Engineer: The target is a bacterial single-stranded DNA-binding protein: MFSQTFSIKERKKKVSEITIAGNLGQQPELRYAQSGKANVRLSVAVTTGRDDTKQTHWFEVKCWDTLAERMSELSKGTRVIVKGRMKEDSWETKDGQKRTKLCLYADEAGPSYRWEERGSVKQDNQAVQAVQRGFDSDQEPF

The starting binder is a nanobody: QVQLQESGGGLVQAGGSLRLSCAASGNTFSIFVMGWYRQAPGKEREFVAAINRRLQPSYADSVKGRFTISRDNAKNTVYLQMNSLKPEDTAVYYCASISREYWGQGTQVTVSS

The predicted pose of the binder on its target:
Amino acid sequence: MFSQTFSIKERKKKVSEITIAGNLGQQPELRYAQSGKANVRLSVAVTTGRDDTKQTHWFEVKCWDTLAERMSELSKGTRVIVKGRMKEDSWETKDGQKRTKLCLYADEAGPSYRWEERGSVKQDNQAVQAVQRGFDSDQEPF
Amino acid sequence: QVQLQESGGGLVQAGGSLRLSCAASGNTFSIFVMGWYRQAPGKEREFVAAINRRLQPSYADSVKGRFTISRDNAKNTVYLQMNSLKPEDTAVYYCASISREYWGQGTQVTVSS
């Protein structure tokens, strides 16, 4: 059951809503539009399975405004929880090829303390911060 | 309530440098990101630079490589080092808490040819 503490404004169309928990694969990069609107893109590594079946799934998360400013303060490797709506962003390359990327547009987000030990941050999947999935030379602008 | 006070503006020749300062006072617990905006006559206010409490900076493309923002968390003070100034940088520079709840009064920067 979803919380009743949020706005009662109805959404115009149905969307996929999900909640993920995982670790930041790189330092958040905070950006500001000319209007002053803040945005941040997060790369979140979600690991499933155990032992030989362990797999890491990467989610691109987009946050705006005050949420973006607060999430930008987190460090690479920090475990986060994100609730939001999945949307497919699409664009065309210079060659006319259509590219798509599935992004999680955050409604709520924050640090997760599930496995945090006092005075340290566990480091999972740091080696992959330079290798992001799926983009050719015509990457999304943010 | 928070007050922001800018200083360091003035007149400088093209190619010169200036350093702006902005000190925050009052109840500063709500200030997470501080930064600078500027407004030239007849133009809308535009973003220049911001810095969070982890000292991670963000810059507008037009100033990247020439301007450096820094922050002293203990003093609640942010600085903007402006190098290689151009006449296009002429504006009133405003310090802001980037949630845009608090603004300074502005300091004039004039870059002559």

How does it sit on the target?

Analyst: It has no reliable placement, so its contacts are unknown. Every structure and outcome here comes from computation, not measurement. Numbering is sequential along each chain, without an antibody scheme. Each mutant is compared with the reference, the best design so far.

Engineer: Take Phe32Gln, Ser58Val and Ser99Gly, in the binding loops CDR1, CDR2 and CDR3 respectively. A gain or a loss?

Analyst: A predicted loss. An aromatic ring and two hydroxyls go, but with no dependable pose, I can't say which matters.

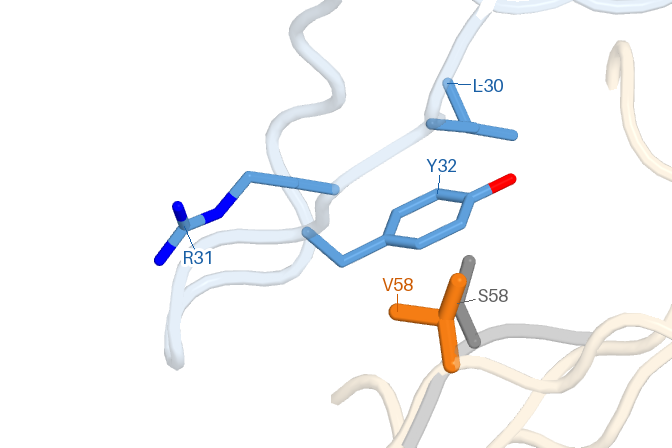
Ser58Val with target Leu30, Arg31 and Tyr32, the old side chain in gray, the new in orange and target residues in blue. Dashes in these pictures mark polar contacts in a single prediction; some don't hold up in repeat predictions, and the text doesn't count them.

Engineer: Should I prioritize Val33Ala, in CDR1?

Analyst: No, predicted binding falls. Trimming this side chain leaves the binder unplaced.

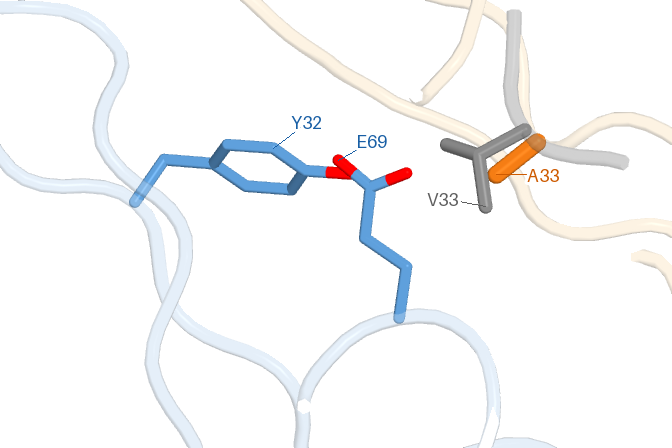
Val33Ala with target Tyr32 and Glu69, the old binder overlaid on the new pose.

Engineer: Does Phe32Glu make a better binder?

Analyst: No, it's predicted to be poorer. An acid replaces a hydrophobic ring, but no trustworthy contacts explain the drop.

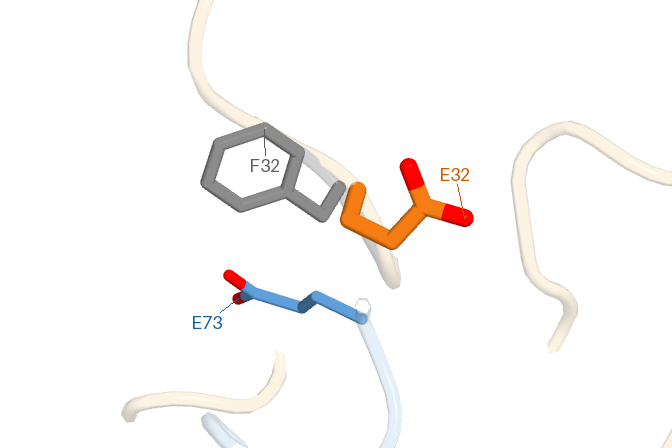
Phe32Glu overlaid on the new pose, with target Glu73.

Engineer: Does the mutant with Ser58Asp, Ser99Trp and Arg100Gly bind less well?

Analyst: Yes, less well in the prediction. Making the binder more negative while redistributing CDR3's bulk yields no settled pose.

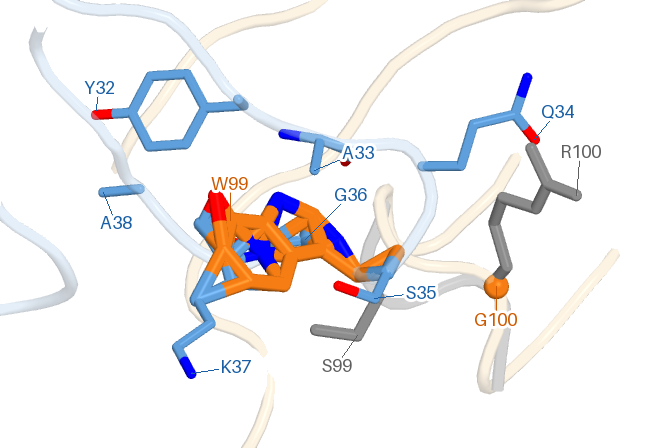
Ser99Trp and Arg100Gly overlaid on the new pose, with target Tyr32 through Ala38.

Engineer: With Arg54Glu and Ser58Ala in CDR2, would binding suffer?

Analyst: Yes, it's expected to. One charge reverses and a hydroxyl disappears, and their effects can't be separated.

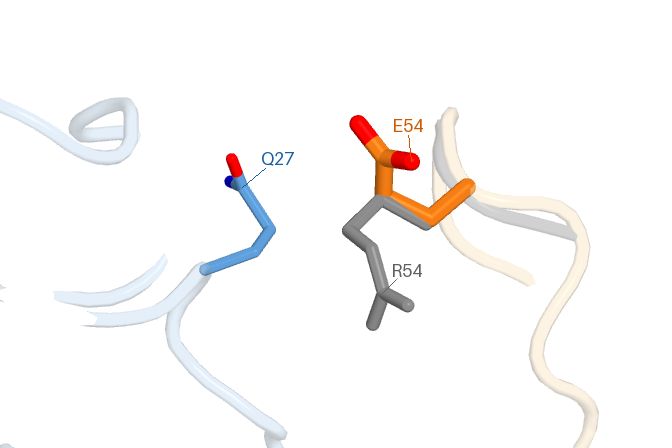
Arg54Glu overlaid on the new pose, with target Gln27.

Engineer: Are Ser58Ile, Ile98Val and Ser99Phe a gain or a loss?

Analyst: A computed loss. CDR2 and CDR3 become greasier overall, yet the placement stays uncertain.

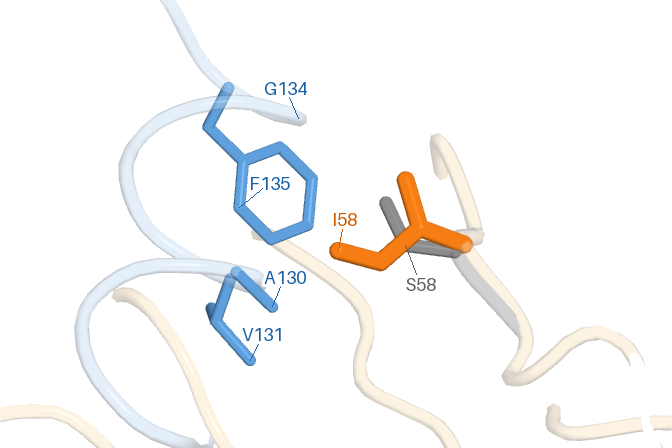
Ser58Ile overlaid on the new pose, with target Ala130, Val131, Gly134 and Phe135.

Engineer: Should I prioritize Val33Trp in CDR1 with Ala50Phe in CDR2?

Analyst: No, modelled binding falls. Large aromatics need room, though without a reliable pose, crowding is only a guess.

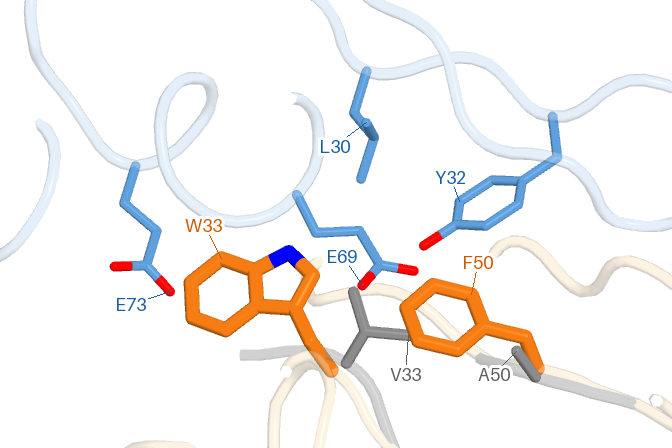
Val33Trp and Ala50Phe overlaid on the new pose, with target Leu30, Tyr32, Glu69 and Glu73.

Engineer: Is Arg54Ile with Arg100Glu better than the reference?

Analyst: No, it's predicted to be poorer. Two positive charges go and an acid arrives, with no identifiable partners to explain the result.

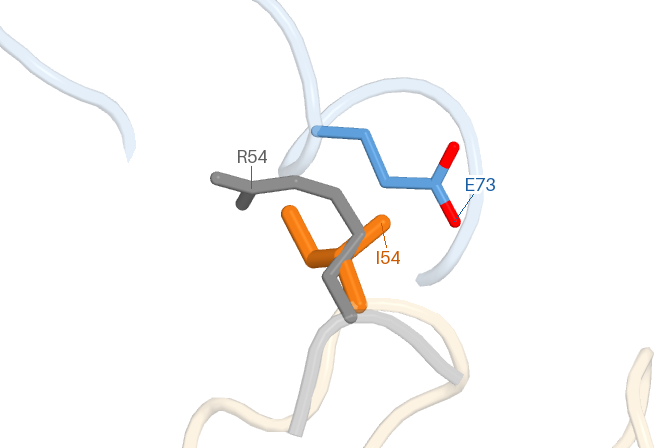
Arg54Ile overlaid on the new pose, with target Glu73.

Engineer: Does Arg100Leu alone bind less well?

Analyst: Yes, as modelled. Trading this CDR3 charge for a hydrophobic side chain leaves the pose unresolved.

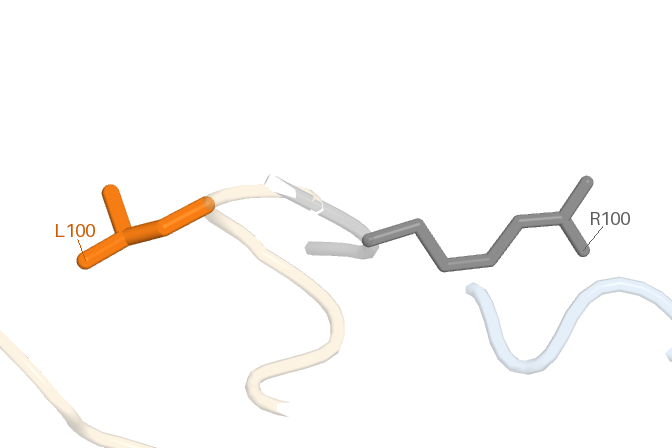
Arg100Leu overlaid on the new pose, with no target residue near enough to draw.

Engineer: Would binding suffer with Ser58Arg and Arg100Tyr?

Analyst: Yes, predicted binding suffers. A positive charge effectively moves from CDR3 to CDR2, and no clear interface emerges.

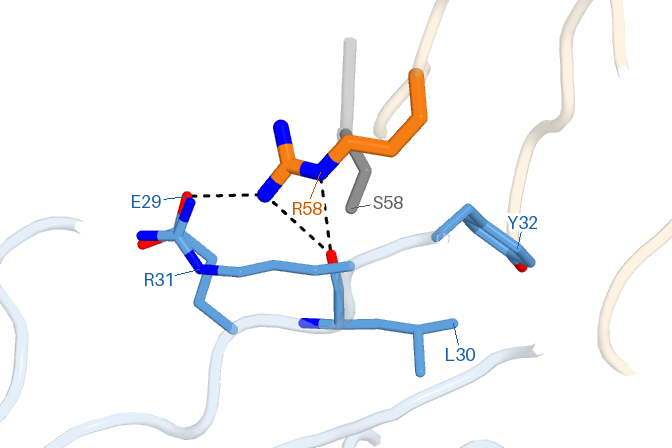
Ser58Arg with target Glu29 through Tyr32.

Engineer: What about Ile98Asn, Ser99Ala and Arg100Gln, all in CDR3: gain or loss?

Analyst: A large predicted gain, and this becomes the reference. The binder now has a defined pose. Its Ala99 rests against target Asp65 and Thr66, with a backbone hydrogen bond to Glu69 on a target helix. Gln100 hydrogen-bonds to the backbone of target Gly36, while Asn98 only grazes Thr66 and Glu69. Plausibly, alanine lets the loop approach the helix while glutamine's amide reaches a strand, but no single mutation can take the credit.

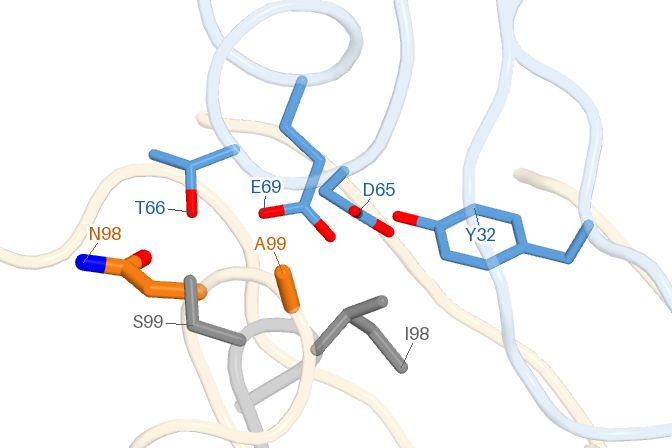
Ser99Ala and Ile98Asn with target Tyr32, Asp65, Thr66 and Glu69.

Engineer: The binder's Ser30, in CDR1, makes no lasting target contact. Should I prioritize Ser30Gly?

Analyst: Yes, predicted binding rises, and the mutation joins the reference. Gly30 has no consistent partner either, so contacts don't explain this. Glycine may allow a more favorable loop shape.

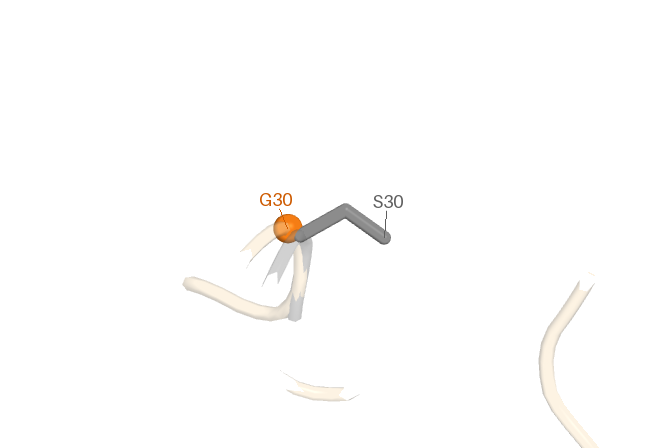
Ser30Gly, with no target residue near enough to draw.

Engineer: The binder's Val33 lies against target Glu69. Does Val33His make a better binder?

Analyst: No, a far poorer one by prediction. His33 touches target Leu30, Glu69 and Glu73, but CDR2 loses hydrogen bonds: Asn52 to target Ser72, Arg54 to target Ser75, and Ser58 to the backbone of target Leu30. The larger ring probably pushes CDR2 out of position, so extra local contact comes at a cost elsewhere.

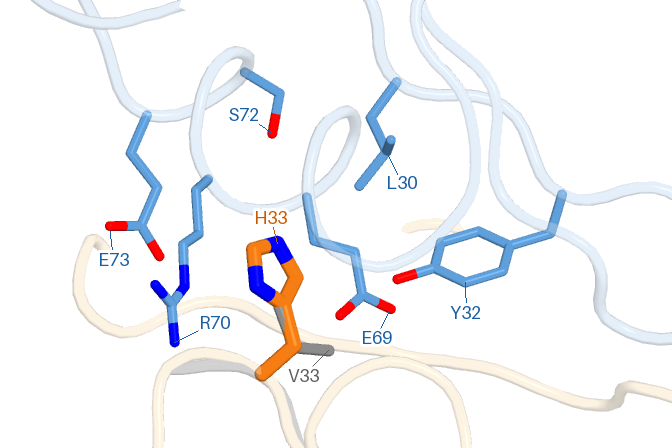
Val33His overlaid on the new pose, with target residues including Leu30, Glu69, Ser72 and Glu73.

Engineer: Next are Phe32Arg, Val33Arg and Arg54Asn. The binder's Phe32 leans on target Arg70, and Val33 on Glu69. Arg54 lies along target Glu73, hydrogen-bonding to its backbone and to Ser75. Does this mutant bind less well?

Analyst: Yes, far less well in the prediction, and the defined pose is gone. Arginines might seem suited to the target's glutamates, but Arg32 could repel Arg70, Arg33 could crowd the interface, and Asn54 may be too short to keep the old bonds.

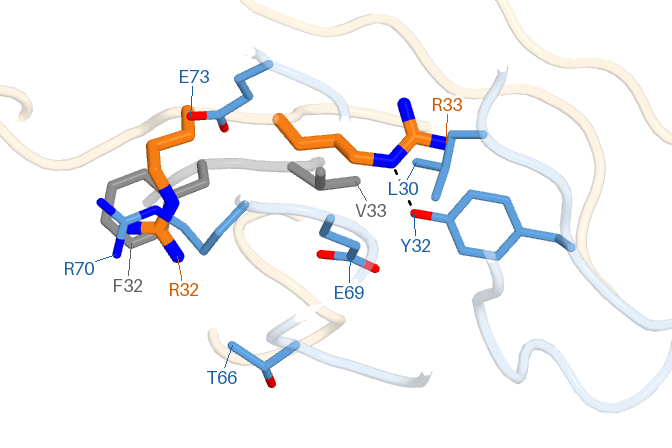
Val33Arg and Phe32Arg with target residues including Thr66, Glu69, Arg70 and Glu73.

Engineer: The binder's Asn52 hydrogen-bonds to target Ser72 and touches Glu73, while its Asn98 brushes target Glu69. Would binding suffer with Asn52His and Asn98Glu?

Analyst: Yes, it's expected to suffer badly, with no reliable placement left. Histidine may not reproduce asparagine's bonding geometry, and Glu98 would bring an acid near Glu69. Either or both could be responsible.

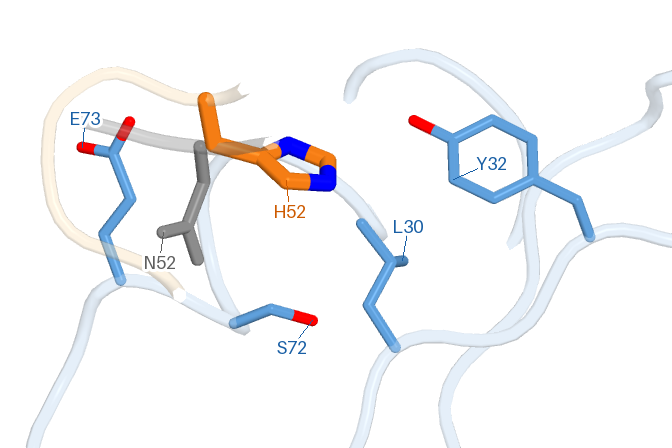
Asn52His with target Leu30, Tyr32, Ser72 and Glu73.

Engineer: Consider Phe32Gly, Arg53Tyr and Ala99Val. Phe32 contacts target Arg70, Arg53 in CDR2 forms a salt bridge with target Glu73, and Ala99 meets target Asp65 and makes that backbone bond to Glu69. Gain or loss?

Analyst: A large computed loss, and the pose becomes uncertain. Glycine removes a packing surface, tyrosine can't form the salt bridge, and branched valine may hold CDR3 away from the helix. Any of these might contribute.

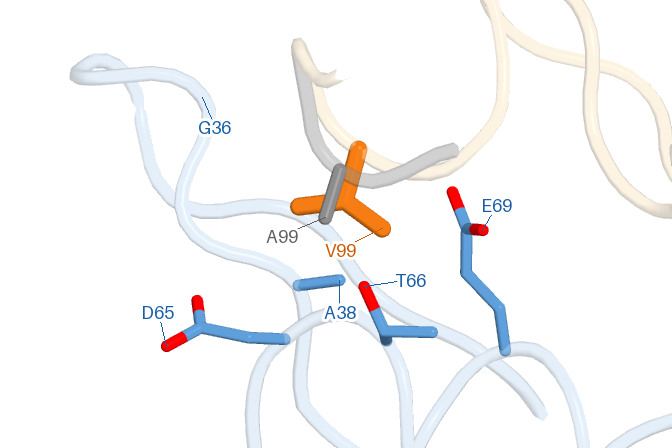
Ala99Val with target Gly36, Ala38, Asp65, Thr66 and Glu69.

Engineer: Should I prioritize Val33Ala on this reference, where Val33 touches target Glu69?

Analyst: No particular reason to; predicted binding is about unchanged, so the reference keeps valine. Ala33 still meets Glu69, suggesting valine's extra methyls add little here. The same mutation fares worse in the starting design, so its effect depends on the surrounding sequence.

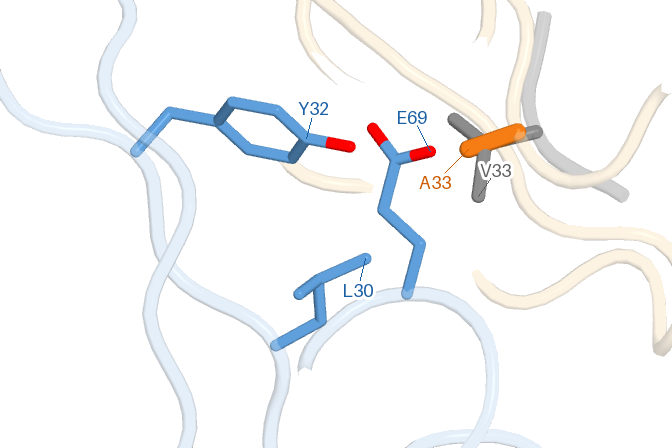
Val33Ala with target Leu30, Tyr32 and Glu69.

Engineer: Phe32Leu with Val33Ala changes the residues resting on target Arg70 and Glu69. Is that a better binder?

Analyst: Yes, it's predicted to be better, and both are carried forward. Leu32 nestles against target Thr66, Glu69 and Arg70. Ala33 keeps its Glu69 contact and adds a backbone hydrogen bond to it, while the binder's framework Phe47 gains contact with target Gln34. Since Val33Ala alone is neutral on this reference, leucine appears to make the difference, though it may need alanine beside it. It perhaps fits the helix more closely than a flat ring does.

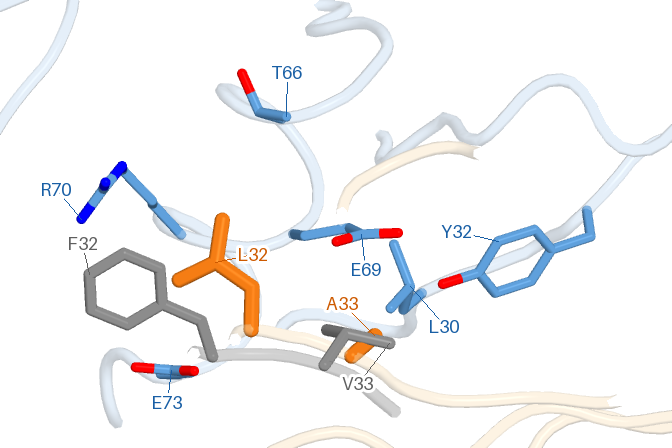
Phe32Leu and Val33Ala with target residues including Thr66, Glu69 and Arg70.

Engineer: Which design is best overall?

Analyst: That one, carrying Ser30Gly, Phe32Leu, Val33Ala, Ile98Asn, Ser99Ala and Arg100Gln. It has a confidently modelled interface and is predicted to bind far better than the start: QVQLQESGGGLVQAGGSLRLSCAASGNTFGILAMGWYRQAPGKEREFVAAINRRLQPSYADSVKGRFTISRDNAKNTVYLQMNSLKPEDTAVYYCASNAQEYWGQGTQVTVSS

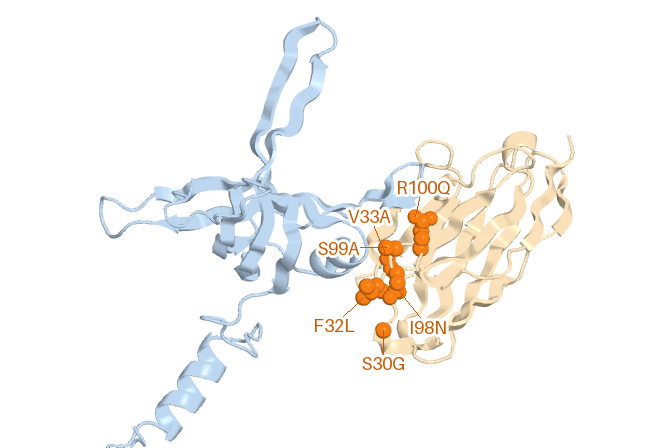
The final complex, with the target pale blue, the binder pale orange and side chains that differ from the start as orange spheres.

Engineer: So what does this target want from a binder?

Analyst: The predictions favor compact side chains against the target helix around Glu69: leucine at binder position 32 for packing, and alanines at 33 and 99, where backbone hydrogen bonds engage that glutamate. They also favor glycine at 30, and a CDR3 with neutral Asn98 and with Gln100 reaching target Gly36.

In CDR2, they favor keeping the polar partners: Asn52 for target Ser72, positive Arg53 for target Glu73, long Arg54 for target Glu73 and Ser75, and Ser58 for the backbone of target Leu30. The binder's Ala50 and Phe47 cover target Tyr32. Its framework also supplies hydrogen bonds, from Tyr37 to target Gly36 and from Glu46 and the Phe47 backbone to target Gln34, though no mutant tests those.

The clearest thing to avoid is bulk at binder position 33. Less certainly, because the evidence comes mostly from combined mutations, the predictions disfavor charge or glycine at 32, an acid at 98, larger residues at 99, and replacing CDR2's polar contacts.